The target was a DUF6566 domain-containing protein from Desulfobacterales.

Target sequence: MKELGIYQTFDNRQFDVKFDSENNCLIATGPLGVSGTSQEIVIEHVYNEDDAEQAFKQFFKTKRYKGFVITAAPDLLASGEWSTKVVIRKQNGSVIKPFSTANKWDYESEADRHCLNLGKQIVDGQAEFSVDDL

Starting minibinder: SFNGMSFQEQYDVIKKLLDKIDDDLKNKVPKLGKEERAKELEKLGDERGTAGSLLDIMDDQHPDASPAQQKQEMDLFDQIVSVMKLFRKAQAQ

Folding the sequences together gives this model.
Amino acid sequence: MKELGIYQTFDNRQFDVKFDSENNCLIATGPLGVSGTSQEIVIEHVYNEDDAEQAFKQFFKTKRYKGFVITAAPDLLASGEWSTKVVIRKQNGSVIKPFSTANKWDYESEADRHCLNLGKQIVDGQAEFSVDDL
Amino acid sequence: SFNGMSFQEQYDVIKKLLDKIDDDLKNKVPKLGKEERAKELEKLGDERGTAGSLLDIMDDQHPDASPAQQKQEMDLFDQIVSVMKLFRKAQAQ
């Protein structure tokens, strides 16, 4: 595996990132300097180390949940705020269904987390939206 | 350990940590001299990183979280964002 260095999340958590060219994935280990809370994150389908930073960022925009893939897709608005927009597909499907609400956020990562939560609510049948046609 | 706790126990641990960081940023840090402030901000930065990691662990361990529990997770995340804003402000002073 090739060491790529330290990658950082929105809230300044640091991960040691390695590229595994044999398995086409990233291995992110962290957070660094936080005893007893080590995580190992495997980010699949990374074929080129030059894509690693975008793949790391995209990992925090995507969640696998109850056989669905939920992706945060907020838009940067003219106000400088971020919209709430999430897209959902079945794990083995190609049809995507978008959902939006009126909520807005100051930061992209803030919007991303709320979008992922909205997606979970939709999959669970806890929102006015539905994925029954997927 | 944290991993063996219930959802509510994990929530309480993270909430207590974030409340402590928030209070220290508002009430302790402004009263410190420059050298002690730098030391305290380093410590609080580490604690903020811990809170973020604990929240991610809690989220991963509870894929079947109830609507009320999902709301609690989002409330903790919103507090992390609030603490980040306070931290950045304190670093700029």

All structures and binding changes were computed by a model, not measured.

## Round 1: L54G/M74N

The binder's Leu54 rested against target Thr37, and its Met74 against target Arg113, His114 and Asn117. Relative to the starting sequence, L54G/M74N lowered predicted affinity. The variant could not be placed reliably on the target. Lost hydrophobic contact or a helix weakened by glycine could have been responsible.

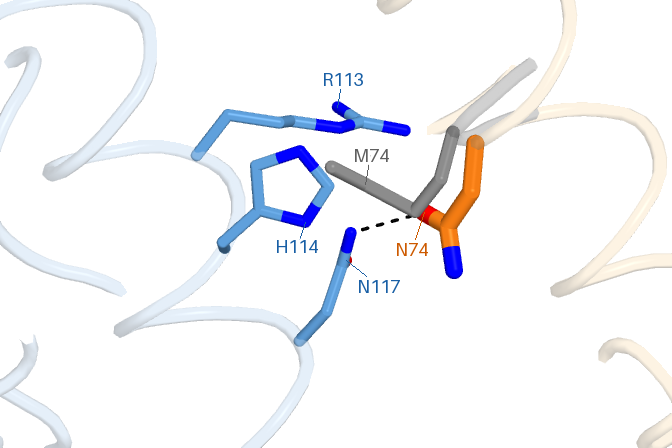
M74N beside target Arg113, His114 and Asn117, with the old side chain gray, the new one orange and target residues blue. Each close-up shows one of several predicted models, with close polar atoms joined by dashes; the text follows the consensus of the predictions, so the two can differ.

## Round 2: D56S

Binder Asp56, on helix 2, formed salt bridges with target Arg13 and Arg113. The D56S variant was dropped, as it was predicted to bind worse. Serine hydrogen-bonded to Arg13 but no longer engaged Arg113, suggesting that this pair of arginines needed a negative charge.

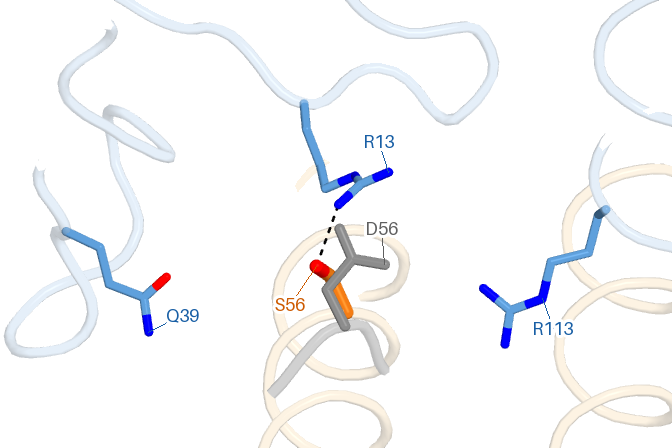
D56S with target Arg13, Gln39 and Arg113.

## Round 3: D56E/I57V

Under evaluation was D56E/I57V, which lengthened the same aspartate and trimmed binder Ile57, a contact of target Thr37 and Gln39. The result was a looser predicted binder than the parent sequence, with no dependable pose. The charge was preserved, so the acid's reach, the isoleucine's bulk or both probably mattered.

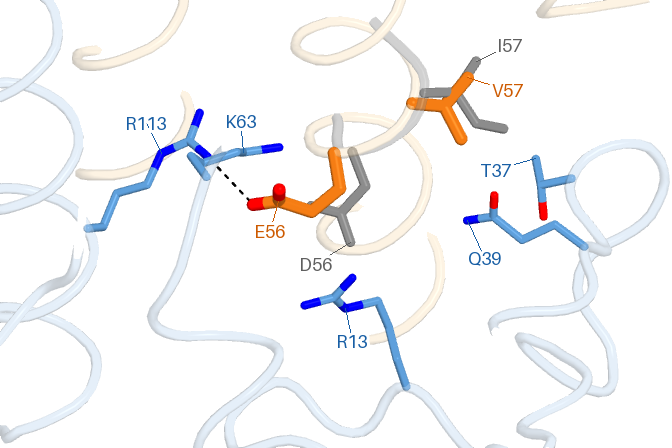
D56E/I57V with target Arg13, Thr37, Gln39, Lys63 and Arg113.

## Round 4: R48Y

Arg48, on binder helix 2, only grazed target Asp11 and Asn12. R48Y left predicted affinity about where it was, and the parent sequence stayed. Tyrosine settled against Asp11, and the backbone of binder Gly45 hydrogen-bonded to Asn12. Losses along helix 3, at target Tyr107 and Asp11, may have offset those gains.

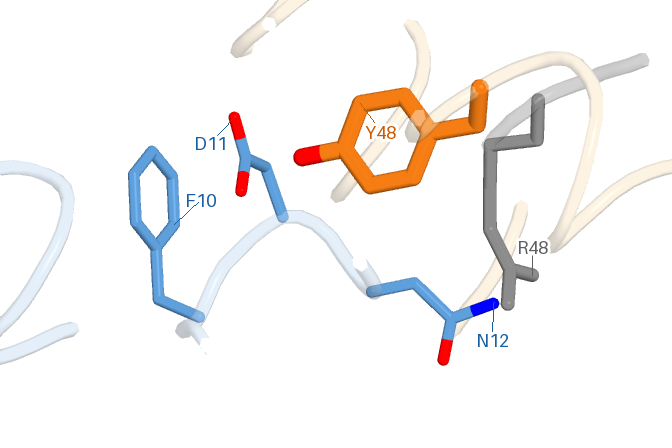
R48Y with target Phe10, Asp11 and Asn12.

## Round 5: L54E/D78Y

Binder Leu54 lay against target Thr37. On helix 3, binder Asp78 hydrogen-bonded to target His114 but sat near the like charge of target Glu110. The L54E/D78Y variant was a keeper, predicted to bind far better, and became the parent sequence.

Tyr78 hydrogen-bonded to both Glu110 and His114 and leaned on Glu110, while Glu54 hardly reached Thr37. Binder Asp46 also gained contact with target Val34 and hydrogen bonds to target Ser35. Relief of charge repulsion or these new helix 2 contacts may have helped, but neither mutation was tested alone.

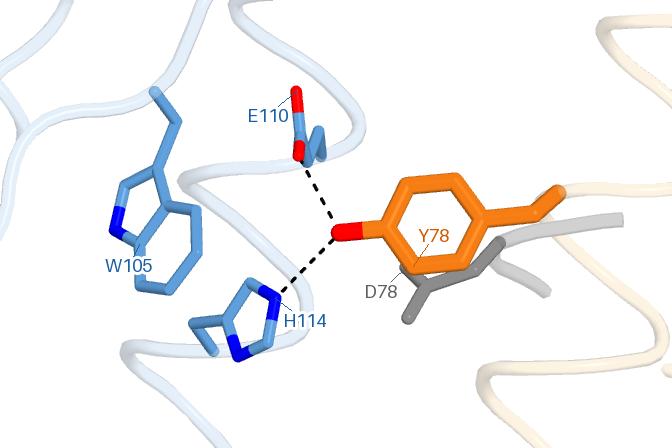
D78Y with target Trp105, Glu110 and His114.

## Round 6: F77M

Next came F77M, replacing a helix 3 ring nestled among target Phe10, Ser109, Glu110 and Arg113. The variant was modelled as a far looser binder than the parent sequence and had no trustworthy placement. Flexible methionine probably could not stand in for a broad, rigid aromatic anchor.

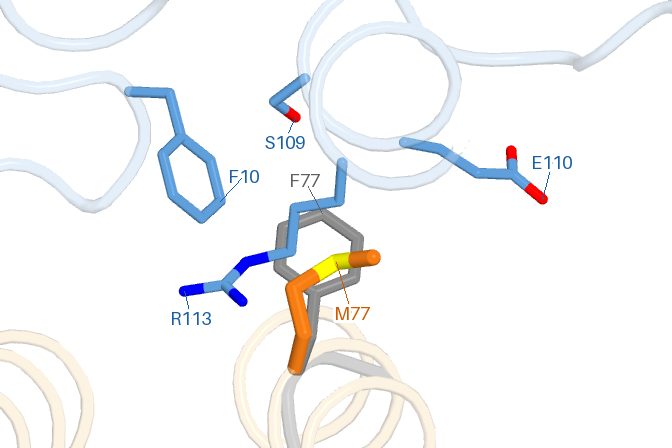
F77M laid onto the earlier design's pose, with target Phe10, Ser109, Glu110 and Arg113.

## Round 7: L55E

Binder Leu55 lay alongside target Arg113. L55E sharply lowered predicted affinity. The glutamate formed a salt bridge with target Lys63 instead, and the pose shifted, gaining contacts at target Asp11 and Asn12 but breaking those of binder Asp46. The new charge pairing apparently did not repay the loss of leucine's nonpolar packing.

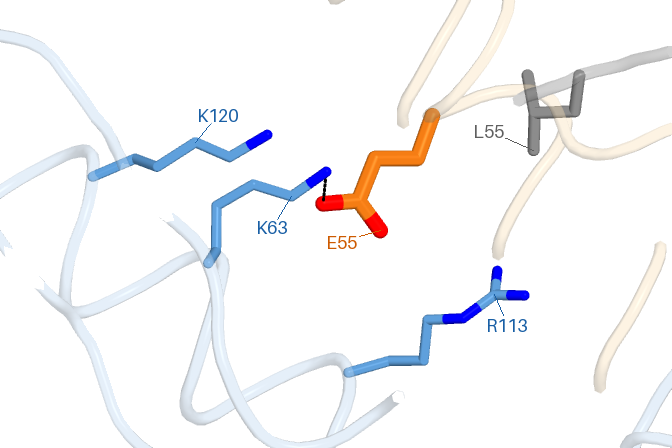
L55E with target Lys63, Arg113 and Lys120, the old binder laid onto the new pose.

## Round 8: Q70N

Gln70, on binder helix 3, touched target Asn117. The Q70N variant was predicted to bind better and was carried forward. Asparagine hydrogen-bonded to target Tyr65, so the shorter amide seemed well placed for that partner. Elsewhere, binder Glu54 gained a hydrogen bond to target Thr37, while binder Lys85 lost one to target Tyr107.

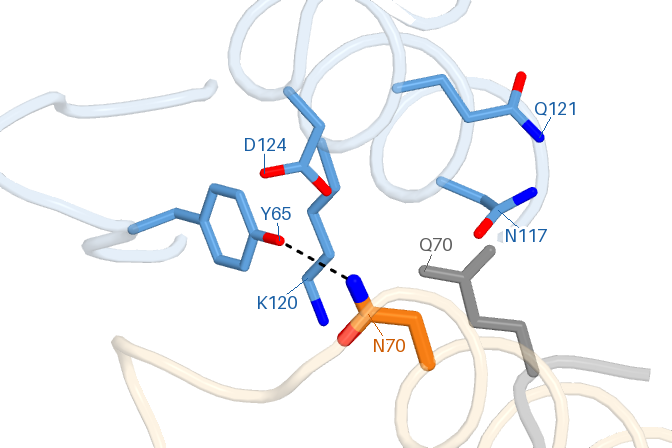
Q70N with target Tyr65, Asn117, Lys120, Gln121 and Asp124.

## Round 9: R48I/Y78D

This round evaluated R48I/Y78D. Binder Arg48 skimmed target Asp11 and Asn12, while binder Tyr78 both packed and hydrogen-bonded with target Glu110 and His114. The result was a tighter predicted binder and became the parent sequence.

Ile48 sat against Asp11, and the backbones of binder Gly45 and Gly49 hydrogen-bonded to Asn12 and Asp11, respectively. Binder Asp56 regained its salt bridge to target Arg113, and the restored Asp78 kept the His114 bond. Closer seating of helix 2 may have explained the gain, although the mutations were not separated. Tyr78 was evidently dispensable in this background.

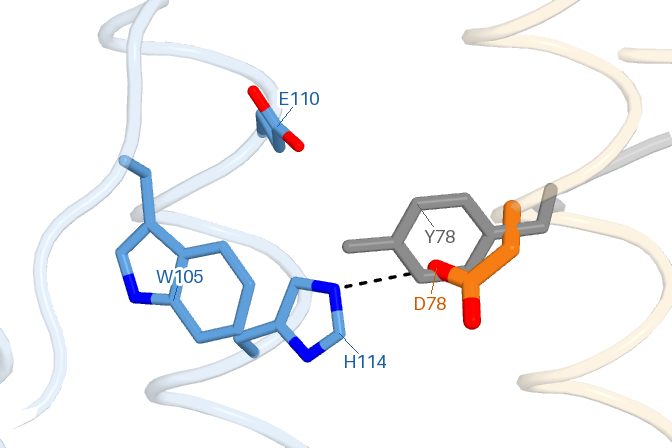
Y78D with target Trp105, Glu110 and His114.

## Round 10: V81L

Binder Val81 contacted target Glu110. Relative to the parent sequence, V81L lowered computed affinity. Leucine kept that contact, and helix 3 met more of target Phe10, but binder Ser53 and Asp78 lost their hydrogen bonds to target Gln39 and His114. The larger side chain may have nudged both helices out of position.

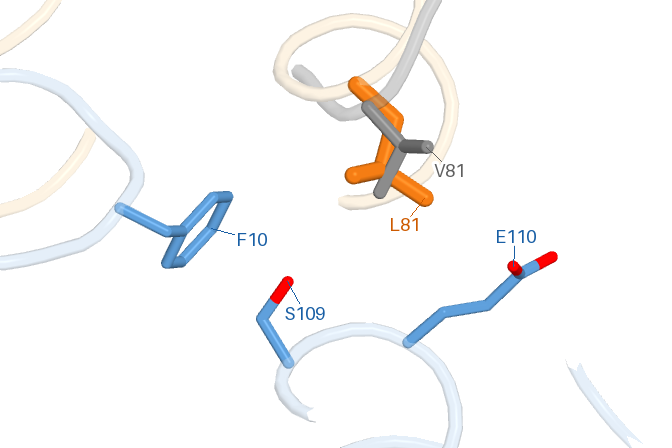
V81L with target Phe10, Ser109 and Glu110.

## Round 11: D60E/R88V

Binder Asp60 made a salt bridge with target Lys63, and binder Arg88 leaned on target Phe10. The D60E/R88V variant brought no clear gain or loss in predicted binding and was not kept. Glu60 scarcely reached Lys63, and Val88 found no lasting partner, suggesting that neither original contact contributed much.

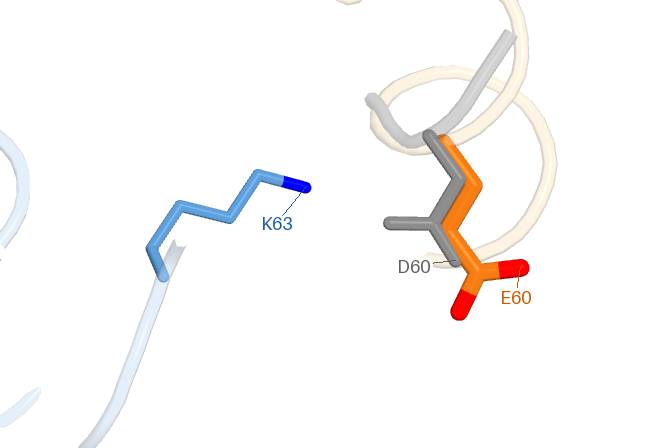
D60E with target Lys63.

## Round 12: D64E/R88M

The pair under test was D64E/R88M. Asp64, in a binder loop, brushed target Lys66, while binder Arg88 rested on target Phe10. The variant was predicted to bind about as tightly as the parent sequence, which was retained. Glu64 remained marginal, and Met88 touched target Phe10 and Tyr107. Extra packing here seemed to add little.

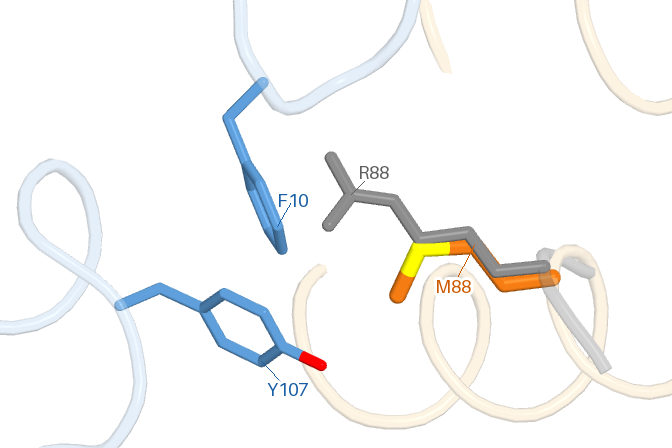
R88M with target Phe10 and Tyr107.

## Round 13: G49Q

Binder Gly49 shared a backbone-to-backbone hydrogen bond with target Asp11. G49Q greatly lowered predicted affinity. Glutamine reached target Arg13, but binder Gly45, Ile48 and Ser53 lost their respective interactions with target Asn12, Asp11 and Gln39. A side chain here probably blocked the close approach that glycine allowed.

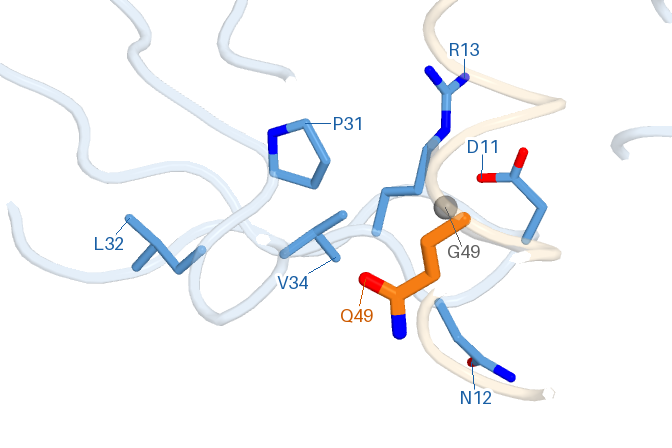
G49Q with target Asp11, Asn12, Arg13, Pro31, Leu32 and Val34.

## Round 14: G52F/R88K

Binder Gly52 lightly touched target Asp11 and Arg13, and binder Arg88 lay on target Phe10. The G52F/R88K variant was dropped, with far worse predicted binding. Phe52 pressed against Asp11, which lost its contacts with binder Ile48 and Gly49, while Lys88 just grazed target Tyr107. Since position 88 had tolerated other mutations, crowding by the new ring was the likelier cause.

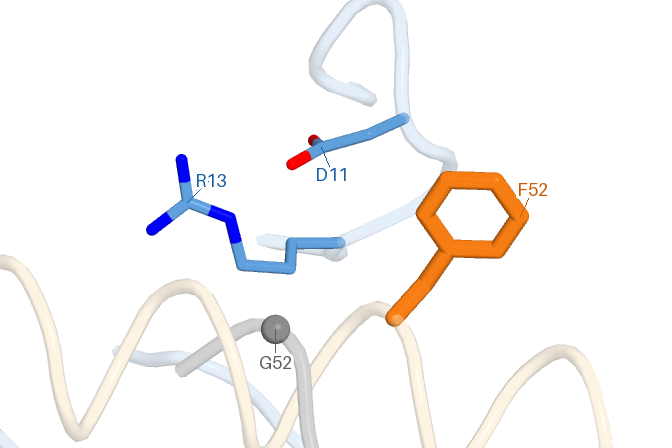
G52F with target Asp11 and Arg13.

## Round 15: L55R/E73P

L55R/E73P altered binder Leu55, which lay against target Arg113, and binder Glu73, which formed a salt bridge with target Lys120. The result was a looser predicted binder than the parent sequence. Arg55 put a positive charge beside Arg113, and Pro73 made no stable target contact. Repulsion, the lost bridge and proline's disruption of helix 3 could each have contributed.

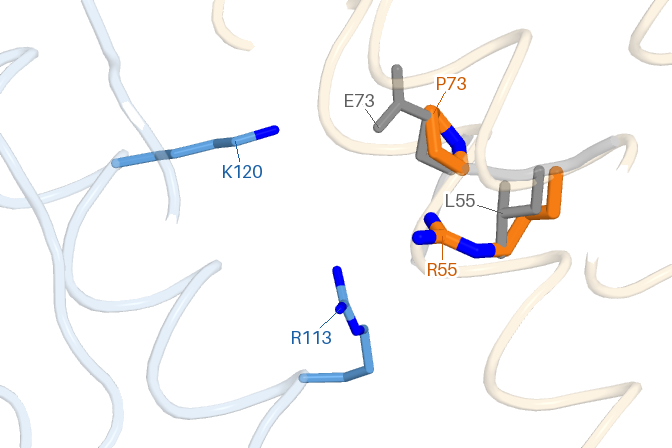
L55R/E73P with target Arg113 and Lys120.

## Round 16: E54H/M84V

Binder Glu54 contacted target Thr37, and binder Met84 spanned target Phe10 and Asp11. E54H/M84V neither raised nor lowered predicted affinity appreciably, so the parent sequence stood. His54 only brushed Thr37, and Val84 kept Phe10 alone. Binder Val81 also reached Phe10, perhaps compensating for these losses and for those of binder Ser53 at target Pro31 and Gln39.

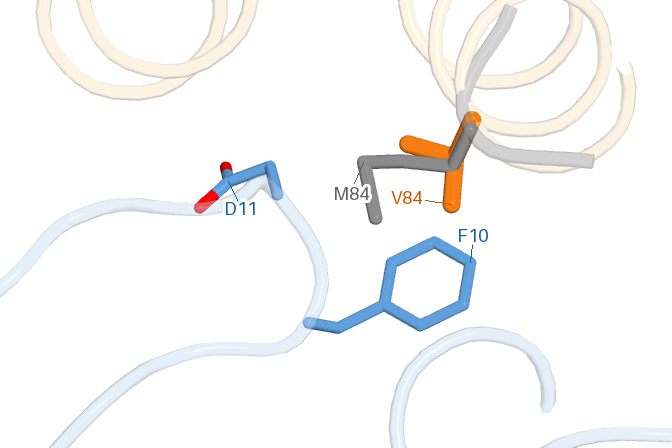
M84V with target Phe10 and Asp11.

## Round 17: G49Y/S53H

Binder Gly49 hydrogen-bonded to the backbone of target Asp11, while binder Ser53 touched target Pro31 and hydrogen-bonded to target Gln39. The G49Y/S53H variant was discarded, being predicted to bind far worse. Both rings met target Val34, with Tyr49 also on target Arg13 and His53 on Pro31. However, binder Gly45 and Ile48 lost their hold on target Asn12 and Asp11. As with G49Q, added bulk probably propped helix 2 away.

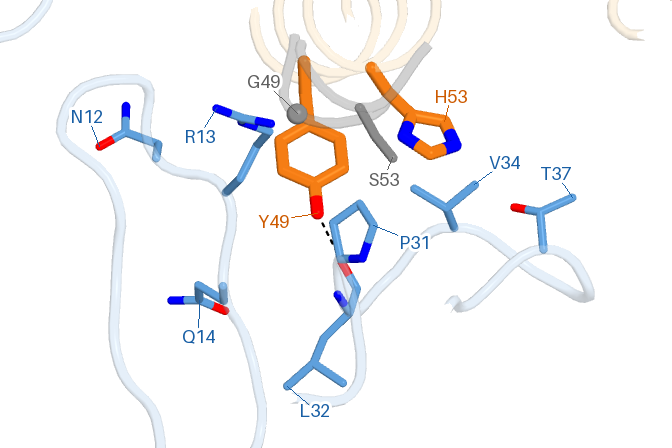
G49Y/S53H with target Asn12, Arg13, Gln14, Pro31, Leu32, Val34 and Thr37.

## What the predictions favored

The best design came from round 9. It differed from the start by R48I/L54E/Q70N and was predicted to bind far better, with a confidently modelled interface.

Final sequence: SFNGMSFQEQYDVIKKLLDKIDDDLKNKVPKLGKEERAKELEKLGDEIGTAGSELDIMDDQHPDASPAQNKQEMDLFDQIVSVMKLFRKAQAQ

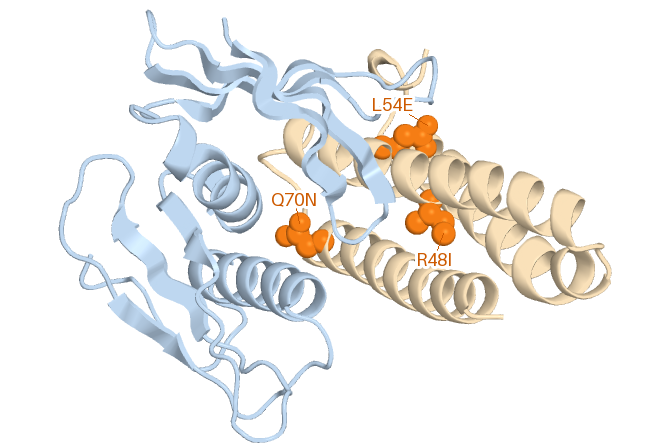
The final complex, with the target pale blue, the binder pale orange and side chains that differ from the start as orange spheres.

On binder helix 2, the predictions favored a close fit against target Asp11 to Arg13, with glycines at 49 and 52 and, in the best design, isoleucine at 48. They also favored nonpolar Leu55 beside target Arg113, and the short acid Asp56 bridging target Arg13 and Arg113.

On binder helix 3, they favored aromatic Phe77 and compact Val81 against target Glu110, and the short amide Asn70 facing target Tyr65. Binder Glu73 and Met74 appeared worth keeping, though each was changed only as part of a pair. Binder positions 60, 64, 84 and 88 were more forgiving, and 54 appeared to accept histidine as well as glutamate.

The changes to avoid, by these predictions, were bulk at binder positions 49 or 52, either charge at 55, loss of the acid at 56 or the ring at 77, and probably new helix-breaking residues.